A binder for this site on a RelE/ParE family toxin, from a type II toxin-antitoxin system of Gammaproteobacteria, faces a mixed surface. Aromatic and aliphatic side chains lie among acids and bases on a strand and neighbouring helices, so covering the nonpolar surface risks cutting nearby charges off from water.

The target sequence is: MTRYRTEYTKRFVKEFKKIDTVHQRVIQKYIEAHINNALNPRLTGKILKGDKAEFIRWRIGDYRLIATIEDDKLLVIALSVGHRKDVYKKF

The starting design, a 126-residue nanobody, is: QVQLVESGGGLVQAGGSLRLSCAASGRTDSLLSMGWFRQAPGKEREIVGAIDLITDSTYYADSVRGRVTISRDYAQNTVYLQMNSLKPEDTAVYYCAASSRLFLGVPRRAEDYNYWGQGTQVTVSS

Modelled complex:
Amino acid sequence: MTRYRTEYTKRFVKEFKKIDTVHQRVIQKYIEAHINNALNPRLTGKILKGDKAEFIRWRIGDYRLIATIEDDKLLVIALSVGHRKDVYKKF
Amino acid sequence: QVQLVESGGGLVQAGGSLRLSCAASGRTDSLLSMGWFRQAPGKEREIVGAIDLITDSTYYADSVRGRVTISRDYAQNTVYLQMNSLKPEDTAVYYCAASSRLFLGVPRRAEDYNYWGQGTQVTVSS
Repeated sequence: MTRYRTEYTKRFVKEFKKIDTVHQRVIQKYIEAHINNALNPRLTGKILKGDKAEFIRWRIGDYRLIATIEDDKLLVIALSVGHRKDVYKKF
Repeated sequence: QVQLVESGGGLVQAGGSLRLSCAASGRTDSLLSMGWFRQAPGKEREIVGAIDLITDSTYYADSVRGRVTISRDYAQNTVYLQMNSLKPEDTAVYYCAASSRLFLGVPRRAEDYNYWGQGTQVTVSS
């Protein structure tokens, strides 16, 4: 059984660290339950539309996690995390 | 993907000091934390201290608090453990560990780390 591992960009980590600790805990638990070490990380995510179709998004309460997936490396690259009202402004 | 190589172990008299080094190579840009663990004969592997590579925040176990310091060389992807006032009970194999996983704060459990070095022996004689 092959499982995807997750790597985090410096941008992602800096964004994550700005979130309050209660929501950091919720986001971290979600990643470990549904994204990291997943057999199919796309199962719980949604591919973005249009010219952003290279990105996948997970919904974690009011927060969104945006990533790309490199299937040949079994790798999810977490790019950005933030409140749903803010996270898409940079894409 | 990531290789860790420890150095600096050896024999030292009680009250003395040692500096351990851990050089990381490979996909080091994916690492978020590095730490030091030790295992004495007949005991479980235990954390000594660790550092968040993004924020430079540190954690030290109570058994070594005030006697150890973790520092890093960003250019060489190297983390150091300075140990002072060494005691015979500090005798152990010391392991460098690294994690590419996301945690709140500095990860403290061995299972939080997914890369390990081979270890370096530290022996503190009385």

All structures and binding outcomes described here are computed predictions, not measurements. Residues are numbered sequentially along each chain, without an antibody numbering scheme.

At the start, the binder's CDR1 loop meets target E7 through R27 and S30, and target Y8 and V13 through L32. In CDR2, D52 pairs with target K17 and I54 rests on target V13. CDR3 contributes R101, L102 and L104. Each trial edits the best design so far, called the reference, and is compared with it.

## Trial 1: I54W/T55V/S100D/L102I

The I54W/T55V/S100D/L102I variant ranks worse than the starting design. In the reference, L102 lies against target Y8, F12 and F16, and I54 against target V13, while T55 and S100 make only glancing contacts. The variant cannot be placed reliably. Reshaping two nonpolar contacts may spoil the fit, but no single edit can be blamed.

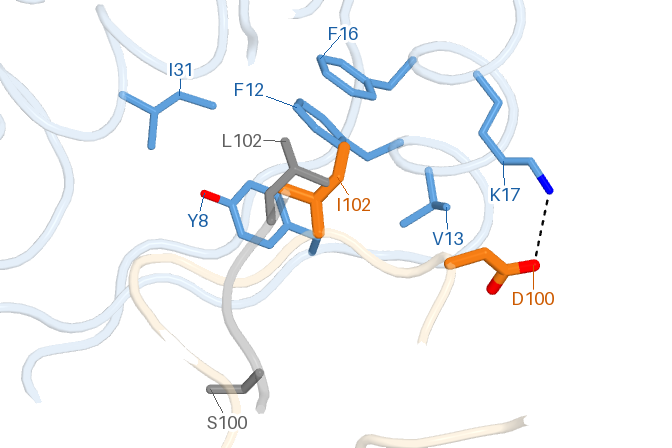
L102I and S100D near target Y8, F12 and F16, with old side chains in gray, new ones in orange and target residues in blue. Here and below, any dashes link polar atoms that lie close in one sampled model; the description keeps to bonds found in a majority of the models.

## Trial 2: R101N

R101N leaves predicted affinity about the same and is not kept. The arginine forms a salt bridge with target E32, whereas the shorter, neutral asparagine finds no lasting partner. The bridge therefore seems to add little, as often happens when water competes for both charges.

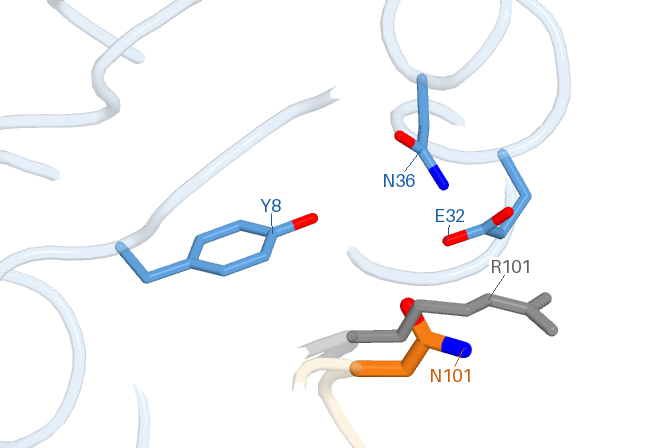
R101N beside target Y8, E32 and N36.

## Trial 3: L53F

With L53F, predicted affinity increases, and the variant becomes the reference. Neither residue makes a steady target contact, but the surrounding interface shifts. Hydrogen bonds involving backbone now link I54 to target K17 and L102 to target Q28, and L104 reaches target F16. Meanwhile L32 leaves target V13, and D52 loses its salt bridge to target K17. The ring probably acts indirectly, by changing how the loops sit.

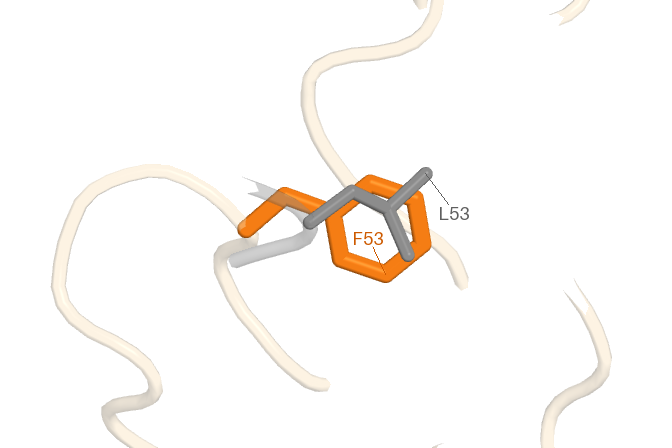
L53F, with no target residue close enough to be drawn.

## Trial 4: R27K/S30P

The predicted effect of R27K/S30P is strongly negative. In the reference, R27 pairs with target E7 and S30 rests against it; the variant has no dependable binding position. Lysine keeps the charge but alters its reach, while proline restricts the backbone and removes an amide hydrogen. Either could unsettle CDR1.

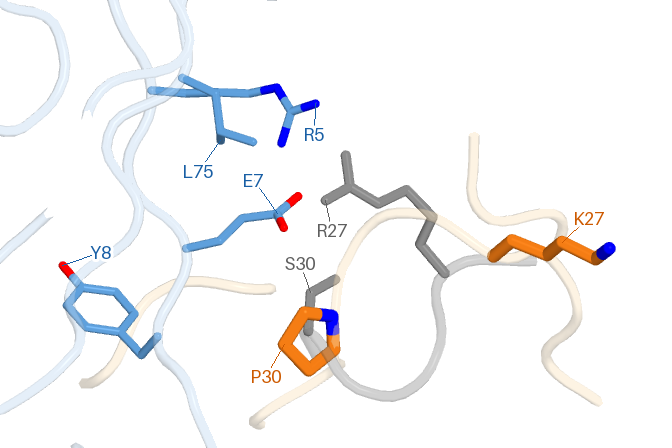
R27K/S30P laid onto the earlier design's pose, near target R5, E7 and Y8.

## Trial 5: L104K/Y115L

L104K/Y115L ranks far lower. L104 normally nestles among target F16, Q24, R25 and Q28, whereas Y115 only grazes target R5. The new contacts are uncertain. A positive charge in a packed site beside target R25 is the likelier cause, though this trial does not separate the edits.

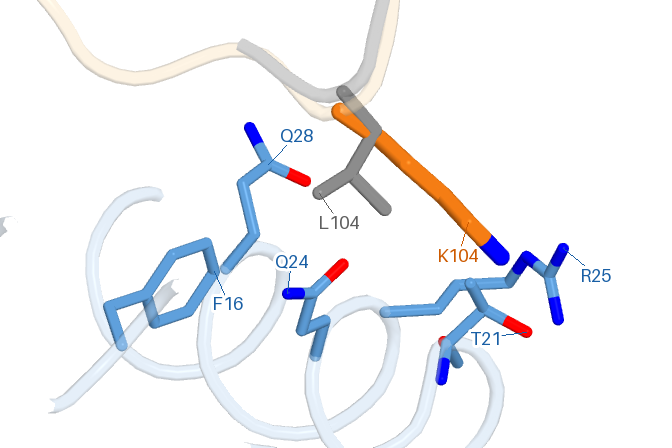
L104K overlaid on the earlier pose, among target F16, Q24, R25 and Q28.

## Trial 6: L32Y/I54L/S100P/R101H

Predicted affinity decreases sharply with L32Y/I54L/S100P/R101H. The edits replace the binder residues that contact target Y8 (L32), V13 and K17 (I54), and E32 (R101), and put a proline into CDR3. With all three loops altered and no reliable pose, the cause remains unresolved.

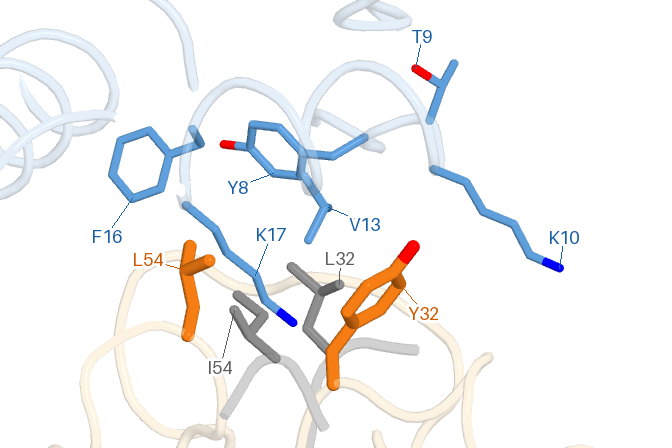
I54L and L32Y near target Y8, V13, F16 and K17.

## Trial 7: F103K

F103K alone ranks far worse. F103 only brushes target Q28, so its contacts do not explain why the variant fails to settle on the target. The ring may help shape the loop that presents L102 and L104, or the added charge may be poorly tolerated.

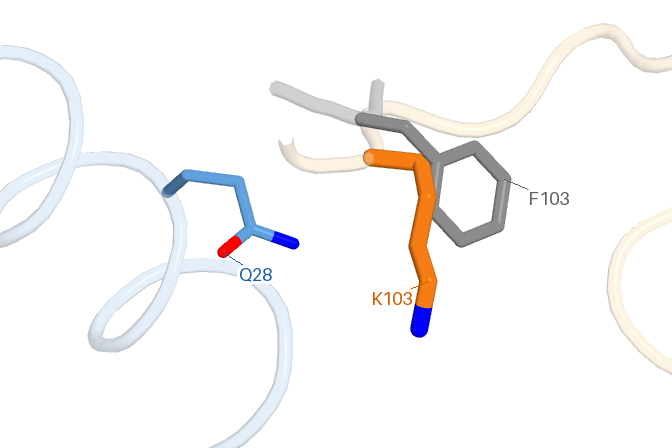
F103K laid onto the earlier pose, next to target Q28.

## Trial 8: L32R/S100G/L104F/Y115W

The combination L32R/S100G/L104F/Y115W ranks lower. The binder adopts a different pose, in which F104 leaves the leucine's site for target T6, Y8, I31, E32 and N36, forming a backbone hydrogen bond with T6. R32 lacks the leucine's contact with target Y8, and G100 and W115 have no steady partners. Extensive contacts at one residue need not improve the whole interface.

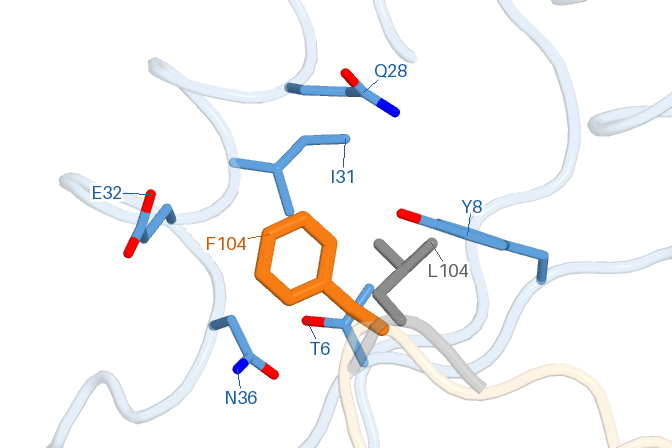
L104F with the old binder laid onto the new pose, near target T6, Y8, I31, E32 and N36.

## Trial 9: L104N

L104N has a large negative predicted effect. The leucine's packing against target F16, Q24, R25 and Q28 gives way to an uncertain pose. Asparagine is fairly close to leucine in shape but polar, so this single edit suggests that the site needs nonpolar surface. Even glutamine and arginine have methylene groups against which a leucine can lie.

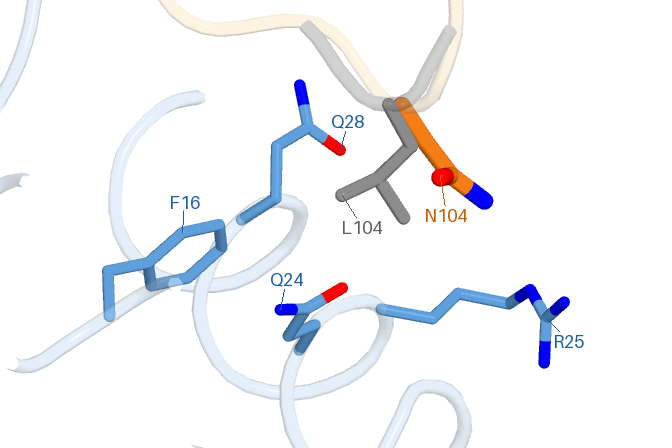
L104N superimposed on the earlier pose, with target F16, Q24, R25 and Q28.

## Trial 10: D29V

D29V ranks far higher and joins L53F in the reference. The aspartate just skims target K10, whereas valine packs against target E7. Its neighbour S30 trades packing on E7 for hydrogen bonds to the backbone of target Y8 and K10, although I54 loses its hydrogen bond to target K17. Removing a negative charge near a glutamate plausibly lets CDR1 settle along the target strand.

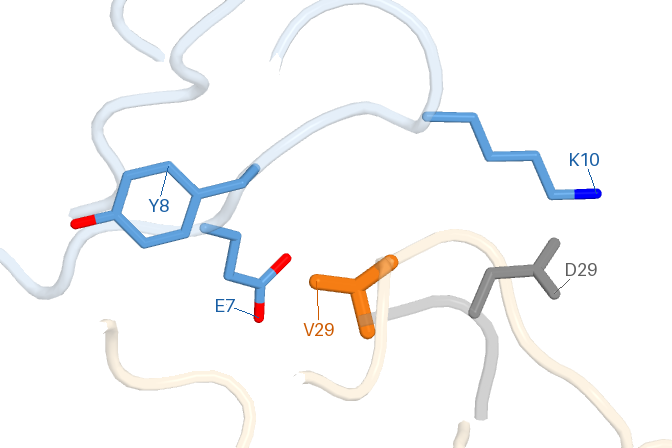
D29V beside target E7, Y8 and K10.

## Trial 11: S30V/L31I/S100V/G105E

The predicted effect of S30V/L31I/S100V/G105E is positive, and all four edits are carried forward. V30 replaces the serine's hydrogen bonds with packing across target Y8, T9 and K10. E105 forms a salt bridge with target R25, where glycine had no partner. I31 makes no steady contact, and V100 touches the strand only lightly. Elsewhere, F103 gains a backbone hydrogen bond to target R25, and I54 slips off target K17. V30 and E105 are plausible contributors, but neither is tested alone.

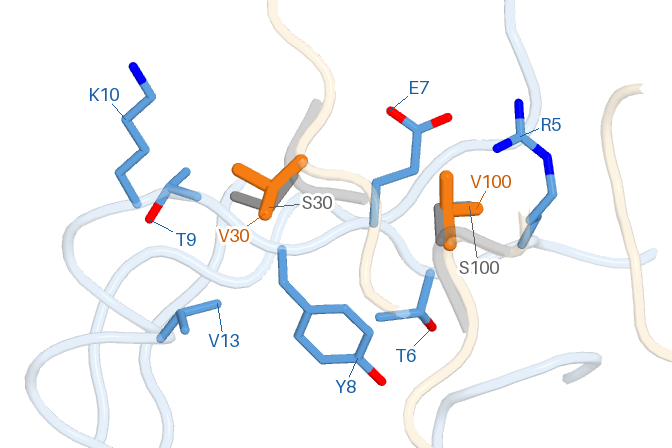
S30V and S100V along target R5 through K10.

## Trial 12: V30G/L102Y/F103Y/E105D

With V30G/L102Y/F103Y/E105D, predicted affinity decreases greatly. Glycine removes the side chain covering target Y8, T9 and K10. Tyrosine adds bulk and a hydroxyl where L102 fits against target Y8, F16 and Q28. Both F103 and E105 engage target R25, which a shorter aspartate may struggle to reach. Without a trustworthy pose, any of these could be responsible.

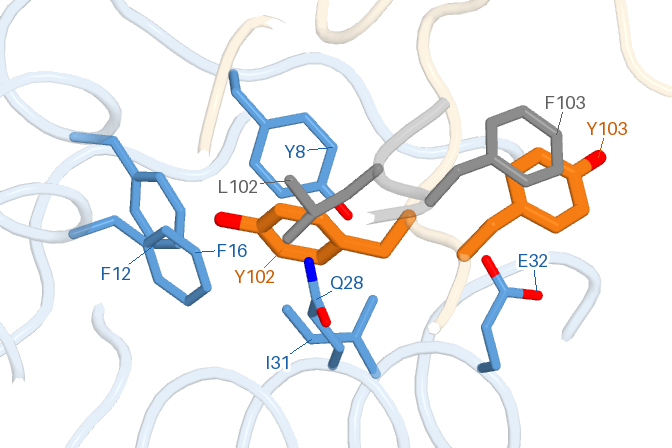
L102Y and F103Y near target Y8, F12, F16 and Q28.

## Trial 13: L32E

L32E ranks far worse. The leucine lies against target Y8, and the glutamate variant finds no well-defined position. A likely reason is the cost of taking a carboxylate out of water to place it beside an aromatic ring.

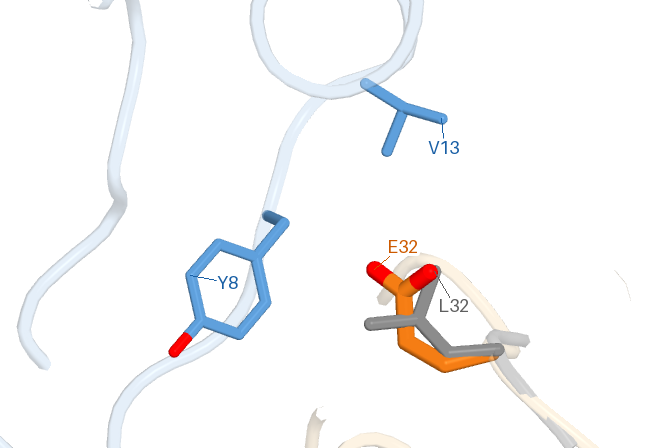
L32E laid onto the earlier pose, beside target Y8 and V13.

## Trial 14: V29I/I54F/V100I/L104Q

V29I/I54F/V100I/L104Q has a strongly negative predicted effect. Three edits enlarge nonpolar residues, including V29 on target E7 and I54 on target F16, and the fourth puts an amide in the L104 site. The new contacts cannot be established. L104Q echoes the unfavorable L104N, although crowding elsewhere may contribute.

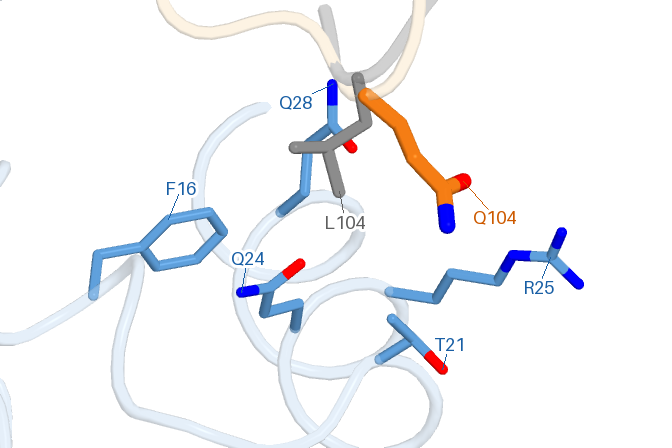
L104Q among target F16, Q24, R25 and Q28.

## Trial 15: I54M/F103N

The pair I54M/F103N ranks lower. Methionine keeps the isoleucine's contact with target F16 and also reaches target V13 and K17. N103 loses the backbone hydrogen bond to target R25 and makes only faint contact. Together with F103K, this hints that position 103 prefers phenylalanine, though the flexible methionine may carry its own cost.

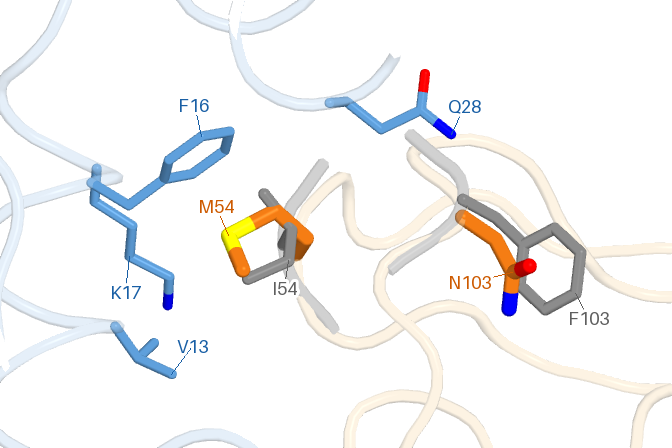
I54M/F103N with target V13, F16, K17 and Q28.

## Trial 16: L32F

Predicted affinity decreases with L32F. The ring retains the contact with target Y8, and both it and V30 reach target V13. However, I54 moves from target F16 to K17, and E105 loses its salt bridge with target R25. The larger side chain appears to gain local packing at the expense of the fit elsewhere.

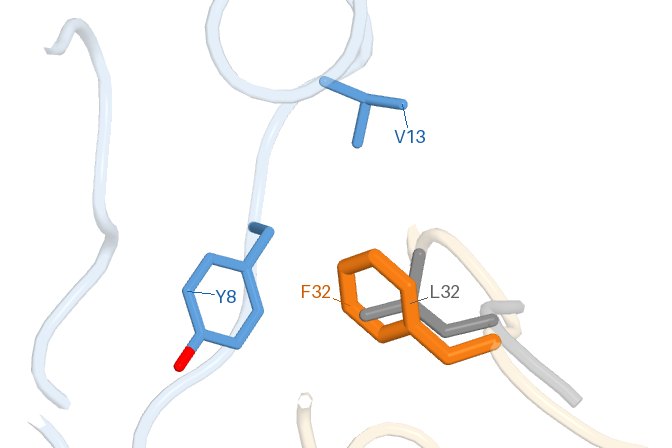
L32F beside target Y8 and V13.

## Trial 17: D52N/A110P

D52N/A110P ranks better and becomes the reference. Neither position has a steady target contact before or after, and F103 loses its hydrogen bond to target R25, so the contacts do not explain the gain. Neutralizing an acid that no longer pairs with the target, or stiffening CDR3 with proline, might help.

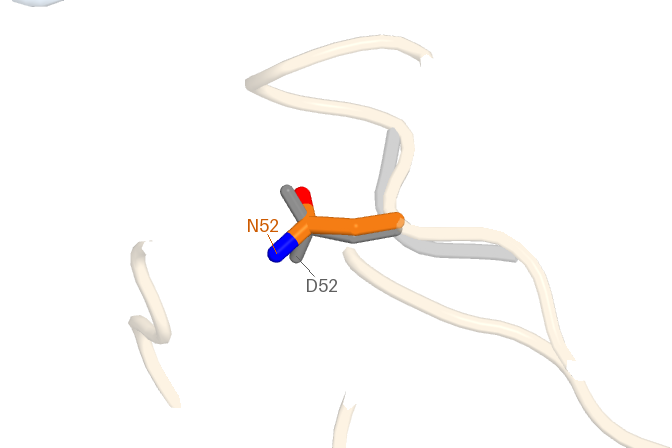
D52N, with no target residue near enough to be drawn.

## What the predictions favor

The best design comes from trial 17 and ranks far higher than the start, with a confidently predicted interface. It carries D29V/S30V/L31I/D52N/L53F/S100V/G105E/A110P.

Its sequence is: QVQLVESGGGLVQAGGSLRLSCAASGRTVVILSMGWFRQAPGKEREIVGAINFITDSTYYADSVRGRVTISRDYAQNTVYLQMNSLKPEDTAVYYCAASVRLFLEVPRRPEDYNYWGQGTQVTVSS

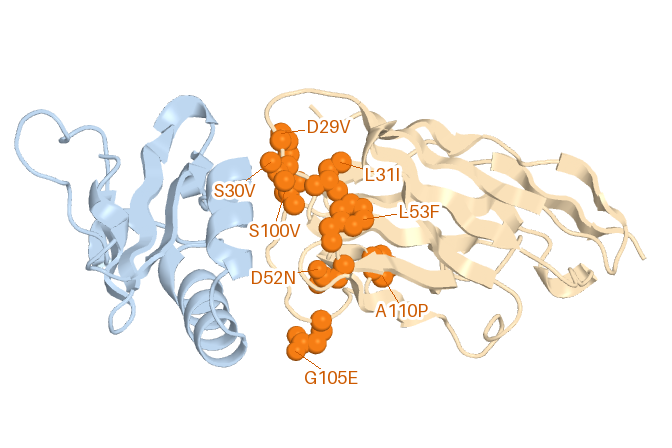
The final complex, with the target in pale blue, the binder in pale orange and side chains that differ from the start as orange spheres.

The predictions favor a core of medium-sized aliphatic side chains: L32 on target Y8, I54 on target F16, L102 against target Y8, F16 and Q28, and L104 among target F16, Q24, R25 and Q28. Along the target's E7 to K10 stretch they favor valines at binder positions 29 and 30, with the clearest evidence at 29. Phenylalanine suits positions 53 and 103, perhaps by shaping the loops, and F53 ends with a backbone hydrogen bond to target K17. Around this core, E105 pairs with target R25 and R101 with target E32, although the latter bridge appears dispensable.

The edits to avoid are those that put charge or extra bulk at binder position 32, a polar side chain at 104, or lysine at 103. Replacements of I54 and L102 also rank worse, but only in combination with other edits, so that warning is less certain.